An exposed proline, flanked by an isoleucine and a valine at the start of a helix, marks a hydrophobic patch in an otherwise largely acidic site. The target is an Immunity protein 30 domain-containing protein from Bacillota, and the design is a helical minibinder of 91 residues.

Target sequence: MFKELDNLLSAETTVDSWYDDGCVIASEILSEFSSSDWDILSNQVLSKPIEWQRKIAYCLDNKCSVHELNILISLLSTNDEELFEICIDTLRSYSSQESKNMILDNPQILQRVNDLLPTASIPVRKMLEDFLAKIRS

Starting binder: SELEKIYRDAAEFIRFIKQRRYHQIAKKFLEKIIENNGNVEAMLDIARELRKVVEELEEEAENEQEKLSIENLYLLVDFLEEEFTEILKRQ

Co-folded model of the target and the binder:
Amino acid sequence: MFKELDNLLSAETTVDSWYDDGCVIASEILSEFSSSDWDILSNQVLSKPIEWQRKIAYCLDNKCSVHELNILISLLSTNDEELFEICIDTLRSYSSQESKNMILDNPQILQRVNDLLPTASIPVRKMLEDFLAKIRS
Amino acid sequence: SELEKIYRDAAEFIRFIKQRRYHQIAKKFLEKIIENNGNVEAMLDIARELRKVVEELEEEAENEQEKLSIENLYLLVDFLEEEFTEILKRQ
């Protein structure tokens, strides 16, 4: 299953095509992941190109599992602001207290969100504020 | 221009709408708004039509992803109505 995901994420796609169709296909592949597939993904995700990372970050709320959350948390260390924003947006789907506690165990995440607020575009600022409201509730 | 910035921000809001059906609806409404460039009263009417659609979708929403997408749709509509209303007040 990982090889199928890697092939999908490595293919050239437009942003609109990914949001419209590609993420649905990725979510179907992720639904079939074994523990071995998750291990391979976890070990390789940070070595992948930035576009690969942005594509998967958008889709890591399929089941909001611990596997998906751990990958998102590892991606949040990125220097790429667009990837960081995608990860925060995806984390908004994680509503369980366990997930919130895992996110809060990484206080640099909230610090970086707060640092982005003054310069964010209106849509990004609204998304970041919603994230902060939800994580602290 | 001011309208072009509004279109770009609206498109960015739409990126945060992950439920596929809701995403496509929002895209169609933004396309209608852009086609009415220069007629801000028509744009505001179209944004109000989108709000009615979002209210209907909200009644059908069952899971958390759908509910989050509804919240993001309301953010989009609130943004559009506020921006277009402000333009009309200055005219």
């Amino acid at each position: 299953m990982f090889k199928e995901l890697d092939n999908l994420l490595s293919a050239e796609t437009t942003v609109d095509s990914w949001y419209d169709d590609g993420c649905v296909i990725a979510s179907e592949i992720l639904s079939e992941f074994s523990s071995s597939d998750w291990d391979i993904l976890s070990n390789q995700v940070l070595s992948k190109p930035i576009e690969w990372q942005r594509k998967i970050a958008y889709c890591l709320d399929n089941k909001c599992s611990v596997h998906e959350l751990n990958i998102l948390i590892s991606l949040l260390s990125t220097n790429d602001e667009e990837l960081f924003e995608i990860c925060i947006d995806t984390l908004r789907s994680y509503s369980s207290q366990e997930s919130k506690n895992m996110i809060l165990d990484n206080p640099q995440i909230l610090q970086r969100v707060n640092d982005l607020l003054p310069t964010a575009s209106i849509p990004v600022r609204k998304m970041l504020e919603d994230f902060l409201a939800k994580i602290r509730s | 221009s001011e309208l072009e910035k509004i279109y770009r921000d609206a498109a960015e809001f739409i990126r945060f709408i992950k439920q596929r059906r809701y995403h496509q609806i929002a895209k169609k409404f933004l396309e209608k708004i852009i086609e009415n460039n220069g007629n801000v009263e028509a744009m505001l009417d179209i944004a109000r039509e989108l709000r009615k659609v979002v209210e209907e979708l909200e009644e059908e929403a069952e899971n958390e992803q759908e509910k989050l997408s509804i919240e993001n749709l309301y953010l989009l509509v609130d943004f559009l109505e506020e921006e277009f209303t402000e333009i009309l007040k200055r005219q």

The structures and binding effects described here, however plausible, are computed rather than measured. Each mutant is compared with the parent sequence, the best design so far, and its substitutions are carried forward only where stated. Substitutions are always in the binder.

## Mutant 1: F13Q and N72Q

Binder F13 rests against target I122, P123 and K126, while binder N72 hydrogen-bonds to target R92. With F13Q and N72Q, predicted binding suffers badly. Q13 keeps only target P123, and Q72 gives up the hydrogen bond. Poorer cover of the hydrophobic patch is a likely cause, though either substitution could be responsible.

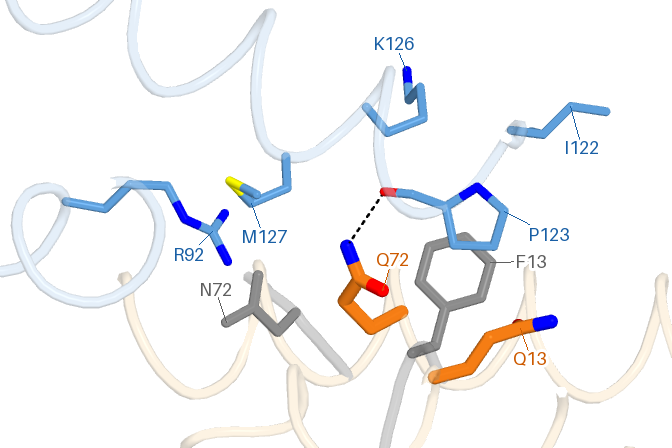
F13Q and N72Q near target R92, I122, P123 and K126, with old side chains gray, new ones orange and target residues blue. Here and below, any dashes link polar atoms that lie close in one sampled model; some don't hold up in repeat predictions, and the text doesn't count them.

## Mutant 2: D9S and R20F

Binder D9 touches target P123, and binder R20 bonds to the target's D20 backbone and D21 carboxylate. The predicted outcome of D9S with R20F is a loss of affinity. S9 still touches the proline, but F20 merely leans on target D20. A phenyl ring cannot pair with acids, which probably contributes.

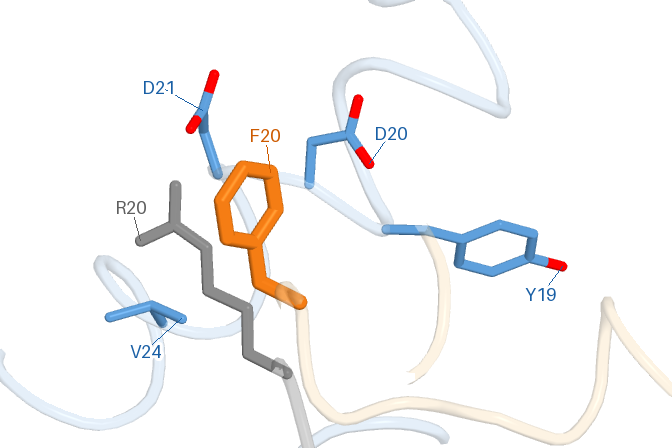
R20F beside target Y19, D20 and D21.

## Mutant 3: F16V and Q24D

Binder F16 nestles among target D89, P123, V124 and M127, and binder Q24 hydrogen-bonds to target D20. F16V and Q24D render the modelled binder far less sticky. The short valine only grazes the target, D24 faces the like charge of target D20, and the binder shifts position. Lost packing and repulsion are both plausible causes.

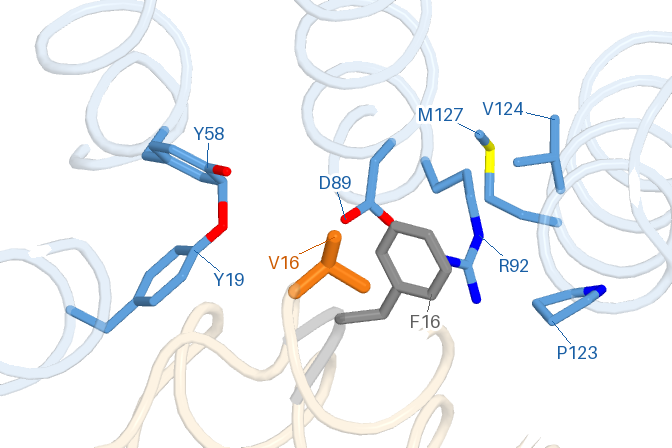
F16V among target Y19, Y58, D89, P123, V124 and M127.

## Mutant 4: F13Y and F79M

Binder F13, in helix 1, and F79, in helix 4, both meet target I122. For F13Y with F79M, the computed change in binding is a large decrease. Y13 retains target P123 but loses I122 and K126, and M79 finds no lasting contact. Uncovering the isoleucine from both sides may explain the cost.

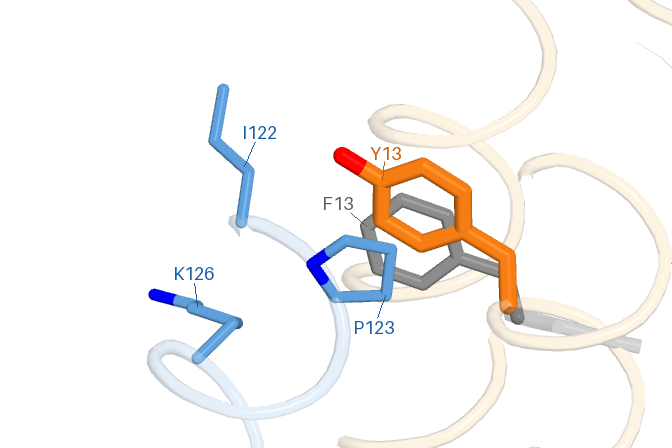
F13Y beside target I122, P123 and K126.

## Mutant 5: F13M and F16W

Binder F13 and F16 together cover the patch around target P123. Versus the parent sequence, the F13M and F16W mutant is predicted to bind worse. W16 keeps the same partners, whereas M13 reaches only the proline, and binder E12 loses target S121 and P123. The contacts point toward position 13 without isolating it.

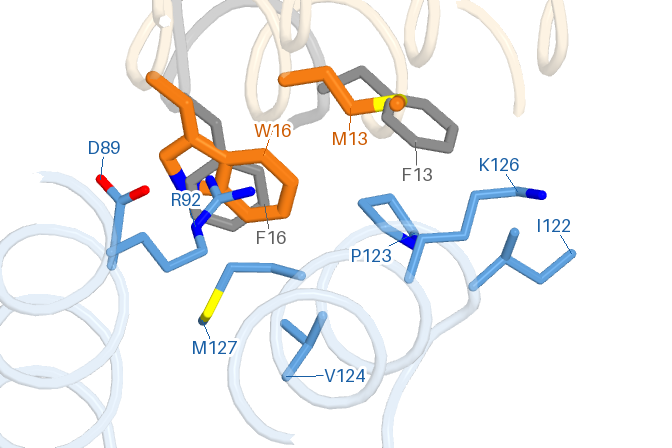
F13M and F16W around target D89, I122, P123, V124, K126 and M127.

## Mutant 6: E12F and K27H

Binder E12 hydrogen-bonds to target S121, touches P123 and lies near the like-charged E85. Binder K27 forms a salt bridge with target D20. In the E12F and K27H mutant, the modelled interaction is greatly weakened. F12 lies against target P123 and V124, but its hydrogen bond is gone, and neither binder H27 nor Q24 bonds to target D20. The new packing apparently cannot repay these polar losses.

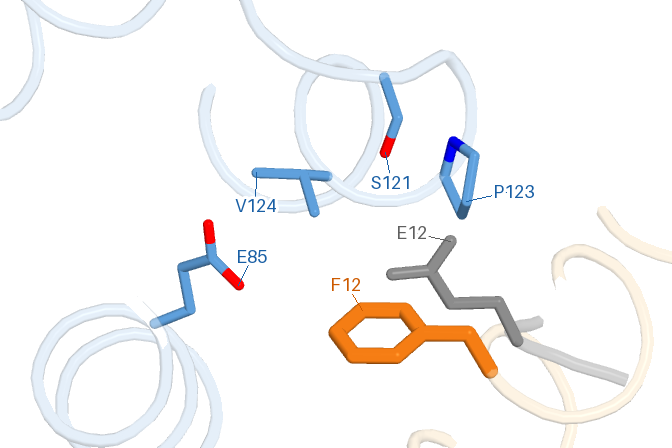
E12F near target E85, S121, P123 and V124.

## Mutant 7: F13L and L75N

Binder F13 spans target I122, P123 and K126, and binder L75 just brushes that lysine. With F13L and L75N, predicted binding suffers heavily. N75 gains a hydrogen bond to target D130, but L13 holds only the proline, and binder E71 loses its salt bridge to target K134. Hydrophobicity alone may be insufficient at position 13.

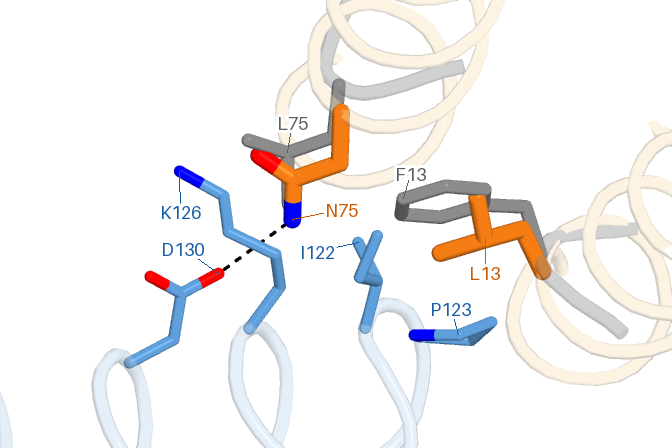
F13L and L75N near target I122, P123, K126 and D130.

## Mutant 8: Q65K and E71T

In helix 4, binder Q65 hardly reaches target D61, while binder E71 pairs with target K134 but sits close to the acidic D130. The predicted outcome of Q65K with E71T is a gain of affinity. K65 lies along target D61 and hydrogen-bonds to the backbone of D61 and N62, while T71 only skims target D130. A cation at the acidic loop and relief of repulsion could each help. Both substitutions enter the parent sequence.

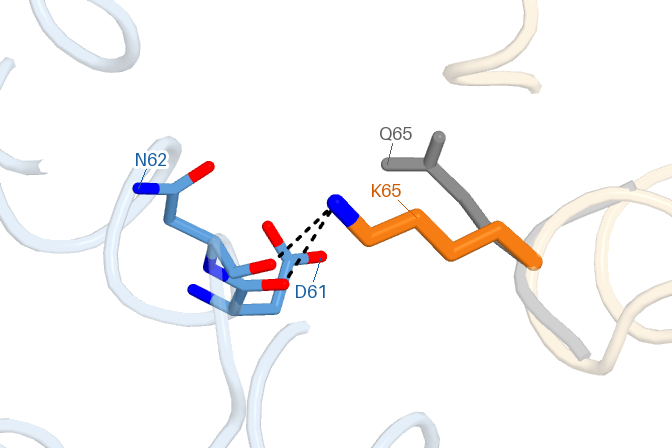
Q65K beside target D61 and N62.

## Mutant 9: F13W and L75K

Binder F13 still covers target I122, P123 and K126, with binder L75 at the lysine's edge. F13W and L75K make the binder much less sticky in the prediction. Both new residues keep their predecessors' contacts, so these do not explain the result. Elsewhere, binder K65 and N72 lose hydrogen bonds to target D61 and R92, perhaps because added bulk or charge disturbs helix 4.

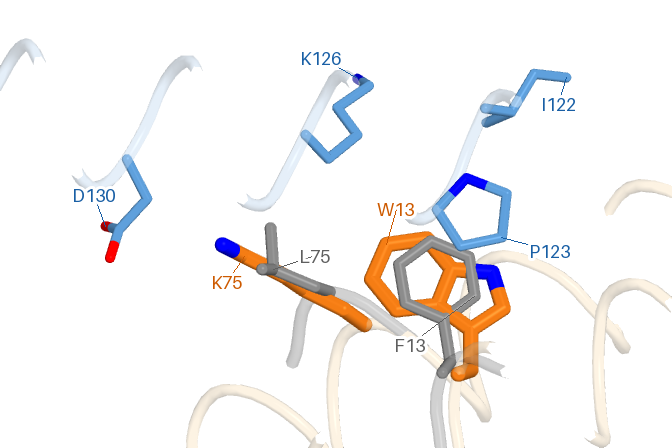
F13W and L75K near target I122, P123, K126 and D130.

## Mutant 10: R15G and L68I

Binder R15 rests on target Y19 and makes a backbone hydrogen bond to Y58. Binder L68 sits against target R92 and S93. For R15G with L68I, computed binding decreases. G15 bonds to target Y19 through the backbone but has no side chain to pack, and I68 trades target S93 for K134. Glycine may also loosen helix 1.

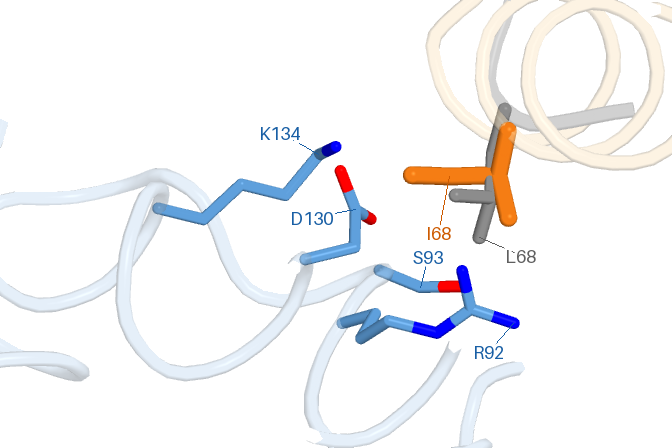
L68I among target R92, S93, D130 and K134.

## Mutant 11: R15Y and L68Y

Here tyrosines replace binder R15, on target Y19, and binder L68, on target R92 and S93. Versus the parent sequence, this mutant is expected to bind far worse. Y15 hydrogen-bonds to target Y19, and Y68 to target D89 and R92, while binder H23 loses its bond to target D20. With so much apparently gained, the contacts do not account for the drop.

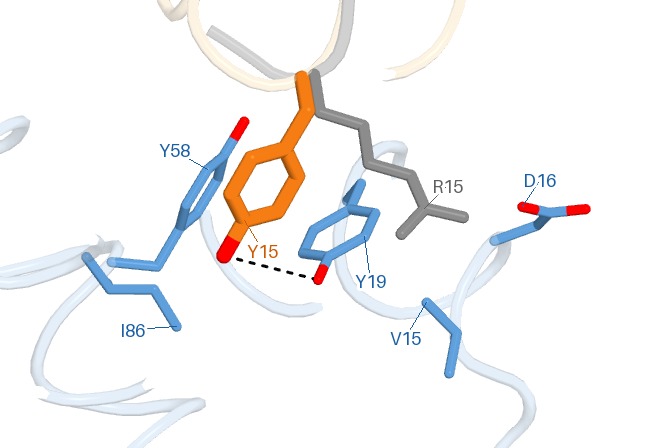
R15Y near target Y19, Y58 and I86.

## Mutant 12: L68H and T71D

Binder L68 contacts target R92 and S93, and binder T71 skims target D130. In the L68H and T71D mutant, the predicted interaction is roughly preserved. H68 adds hydrogen bonds to target D89, while D71 restores both the attraction to target K134 and the repulsion from D130. Gains and losses may cancel, and the parent sequence stands.

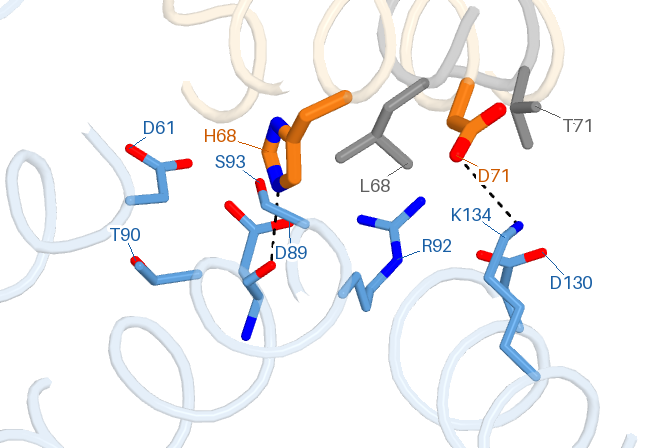
L68H and T71D among target D89, R92, S93, D130 and K134.

## Mutant 13: E12H and H23R

Binder E12 contacts target S121 and P123 close to the acidic E85, and binder H23 hydrogen-bonds to target D20. With E12H and H23R, predicted binding improves. H12 settles against target E82, and R23 forms a salt bridge with target D20 while lying on Y19 and bonding to its backbone. Binder F13 trades target I122 and K126 for V124 and M127. Shedding an acid and adding a base plausibly suit this acidic surface, and both substitutions are kept.

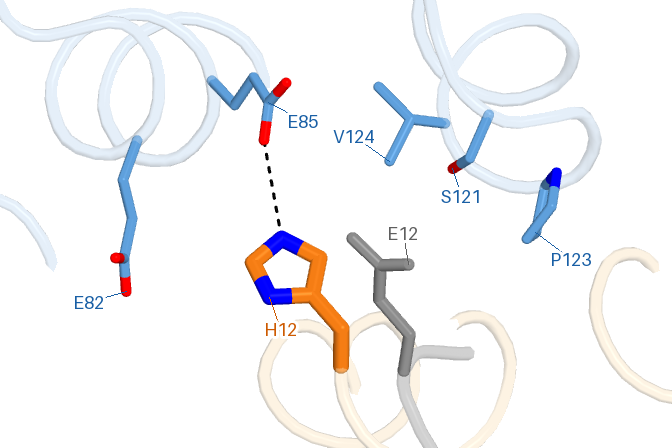
E12H near target E82, E85, S121 and P123.

## Mutant 14: F13L and T71E

Binder F13 now lies on target P123, V124 and M127, and binder T71 grazes target R92 and D130. F13L and T71E leave the modelled binder far less sticky. Leucine again reaches only the proline, and E71 regains target K134 at the price of approaching D130. Reduced packing and renewed repulsion may both count.

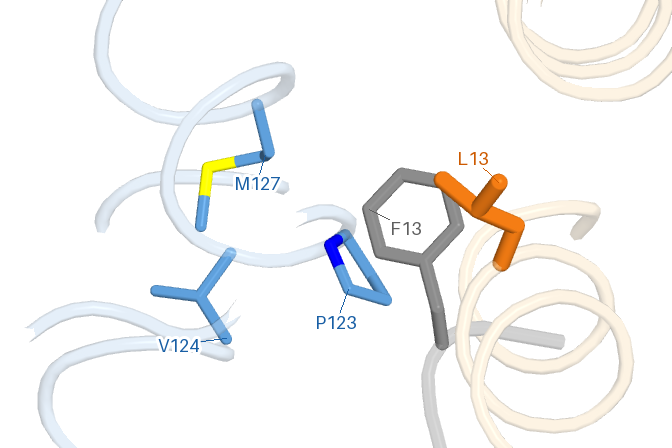
F13L beside target P123, V124 and M127.

## Mutant 15: F16Y and D78I

Binder F16 now contacts target E85, I86, D89 and M127, while binder D78 scarcely meets target K126. For F16Y with D78I, computed binding shows essentially no change. Y16 gains a hydrogen bond to target E85 but loses M127, and I78 rests on target K126. Position 16 seems to tolerate this similar ring, but neither substitution is retained.

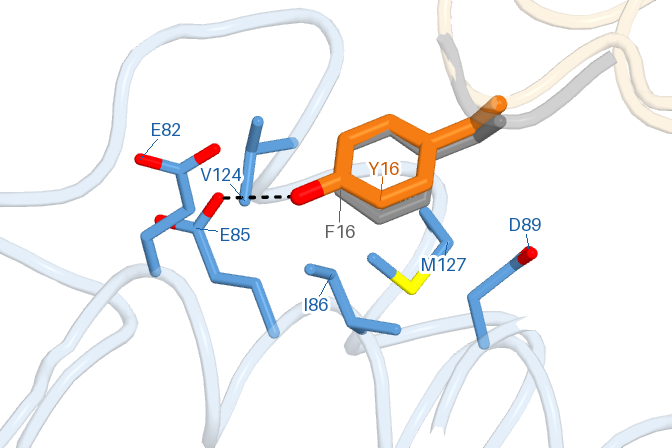
F16Y among target E85, I86, D89 and M127.

## Mutant 16: V40A and E55K

Binder V40 and E55 sit in helix 3 and have no persistent contact with the target. The V40A and E55K mutant is predicted to bind about as well as the parent sequence. Neither new residue engages the target, which probably explains why, and neither is adopted.

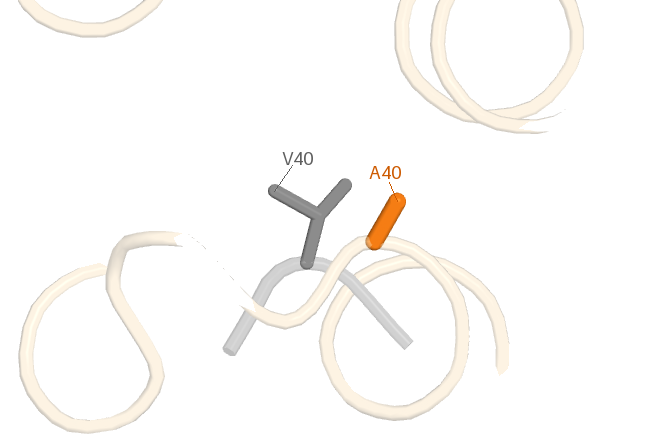
V40A, with no target residue close enough to draw.

## Mutant 17: K32E and E83K

Binder K32, in helix 2, has no regular target partner, and binder E83 only brushes target I122. In the K32E and E83K mutant, the modelled interaction is weakened. The contacts are unchanged and offer no explanation, although charge reversals might act at longer range or within the binder.

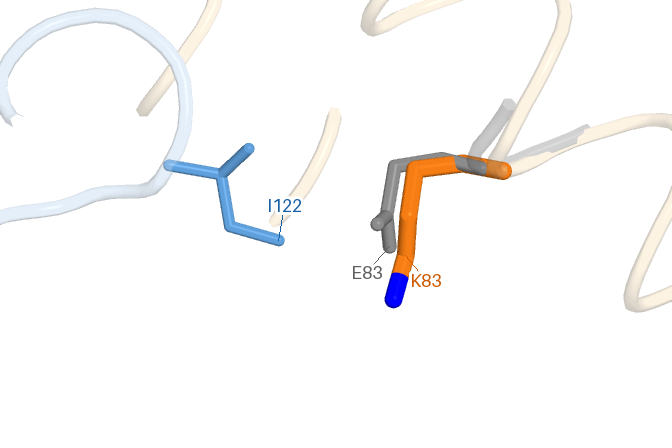
E83K near target I122.

## Mutant 18: R21G and L75F

Binder R21, in helix 2, makes no lasting target contact, while binder L75 now rests on target K126 and M127. With R21G and L75F, predicted binding improves. G21 stays out of contact, F75 lies against target K126 and D130, and binder F13 returns to target I122 and K126. The broad ring may fit this helix face better, though a contribution from glycine cannot be excluded. Both substitutions are kept.

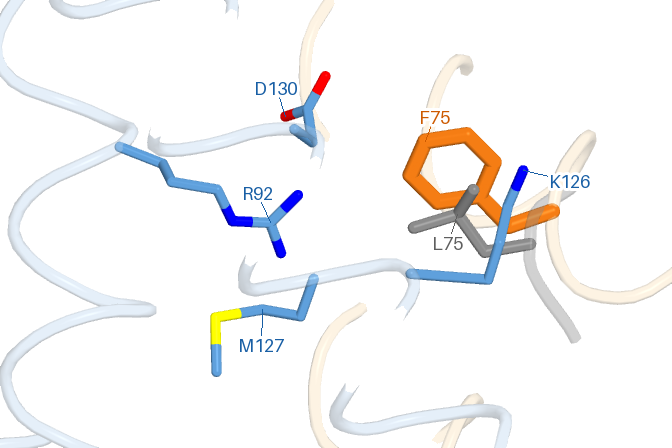
L75F among target R92, K126, M127 and D130.

## The final design

Mutant 18 is the best design overall. It carries E12H, R21G, H23R, Q65K, E71T and L75F, and is predicted to bind far better than the starting binder, with a confidently modelled interface.

Final binder: SELEKIYRDAAHFIRFIKQRGYRQIAKKFLEKIIENNGNVEAMLDIARELRKVVEELEEEAENEKEKLSITNLYFLVDFLEEEFTEILKRQ

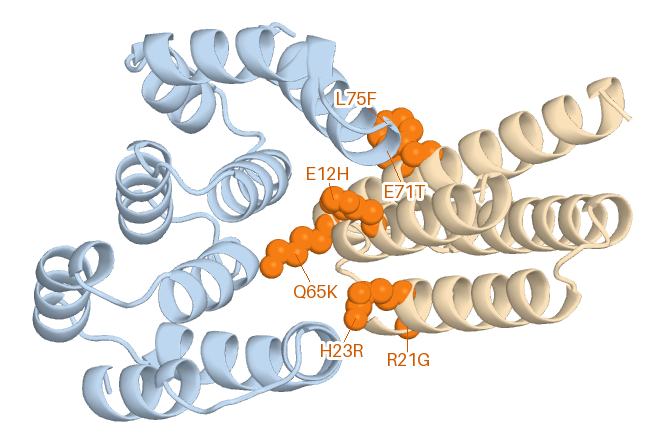
The final complex, with the target pale blue, the binder pale orange and side chains that differ from the start as orange spheres.

## What the target wants

Because substitutions come in pairs, preferences at single positions are inferences. Around target P123, the predictions favor phenylalanine at binder position 13 and an aromatic ring at 16, where tyrosine appears tolerated. Binder F75 and F79 extend this packing to target K126 and I122.

The acidic surface favors cations and hydrogen-bond donors: binder R20, R23, Q24 and K27 around target D20, and binder K18 and K65 at target D61. The predictions also support keeping binder R15 on target Y19, keeping binder L68 and N72 on target R92, and choosing non-acidic residues at binder positions 12 and 71, although aspartate at 71 is tolerated alongside H68.

Above all, the predictions argue against replacing binder F13, since every mutant that does so fares worse, even with another aromatic. They also disfavor shrinking binder F16, removing cations or adding an acid near target D20, and placing tyrosines at binder positions 15 and 68 together.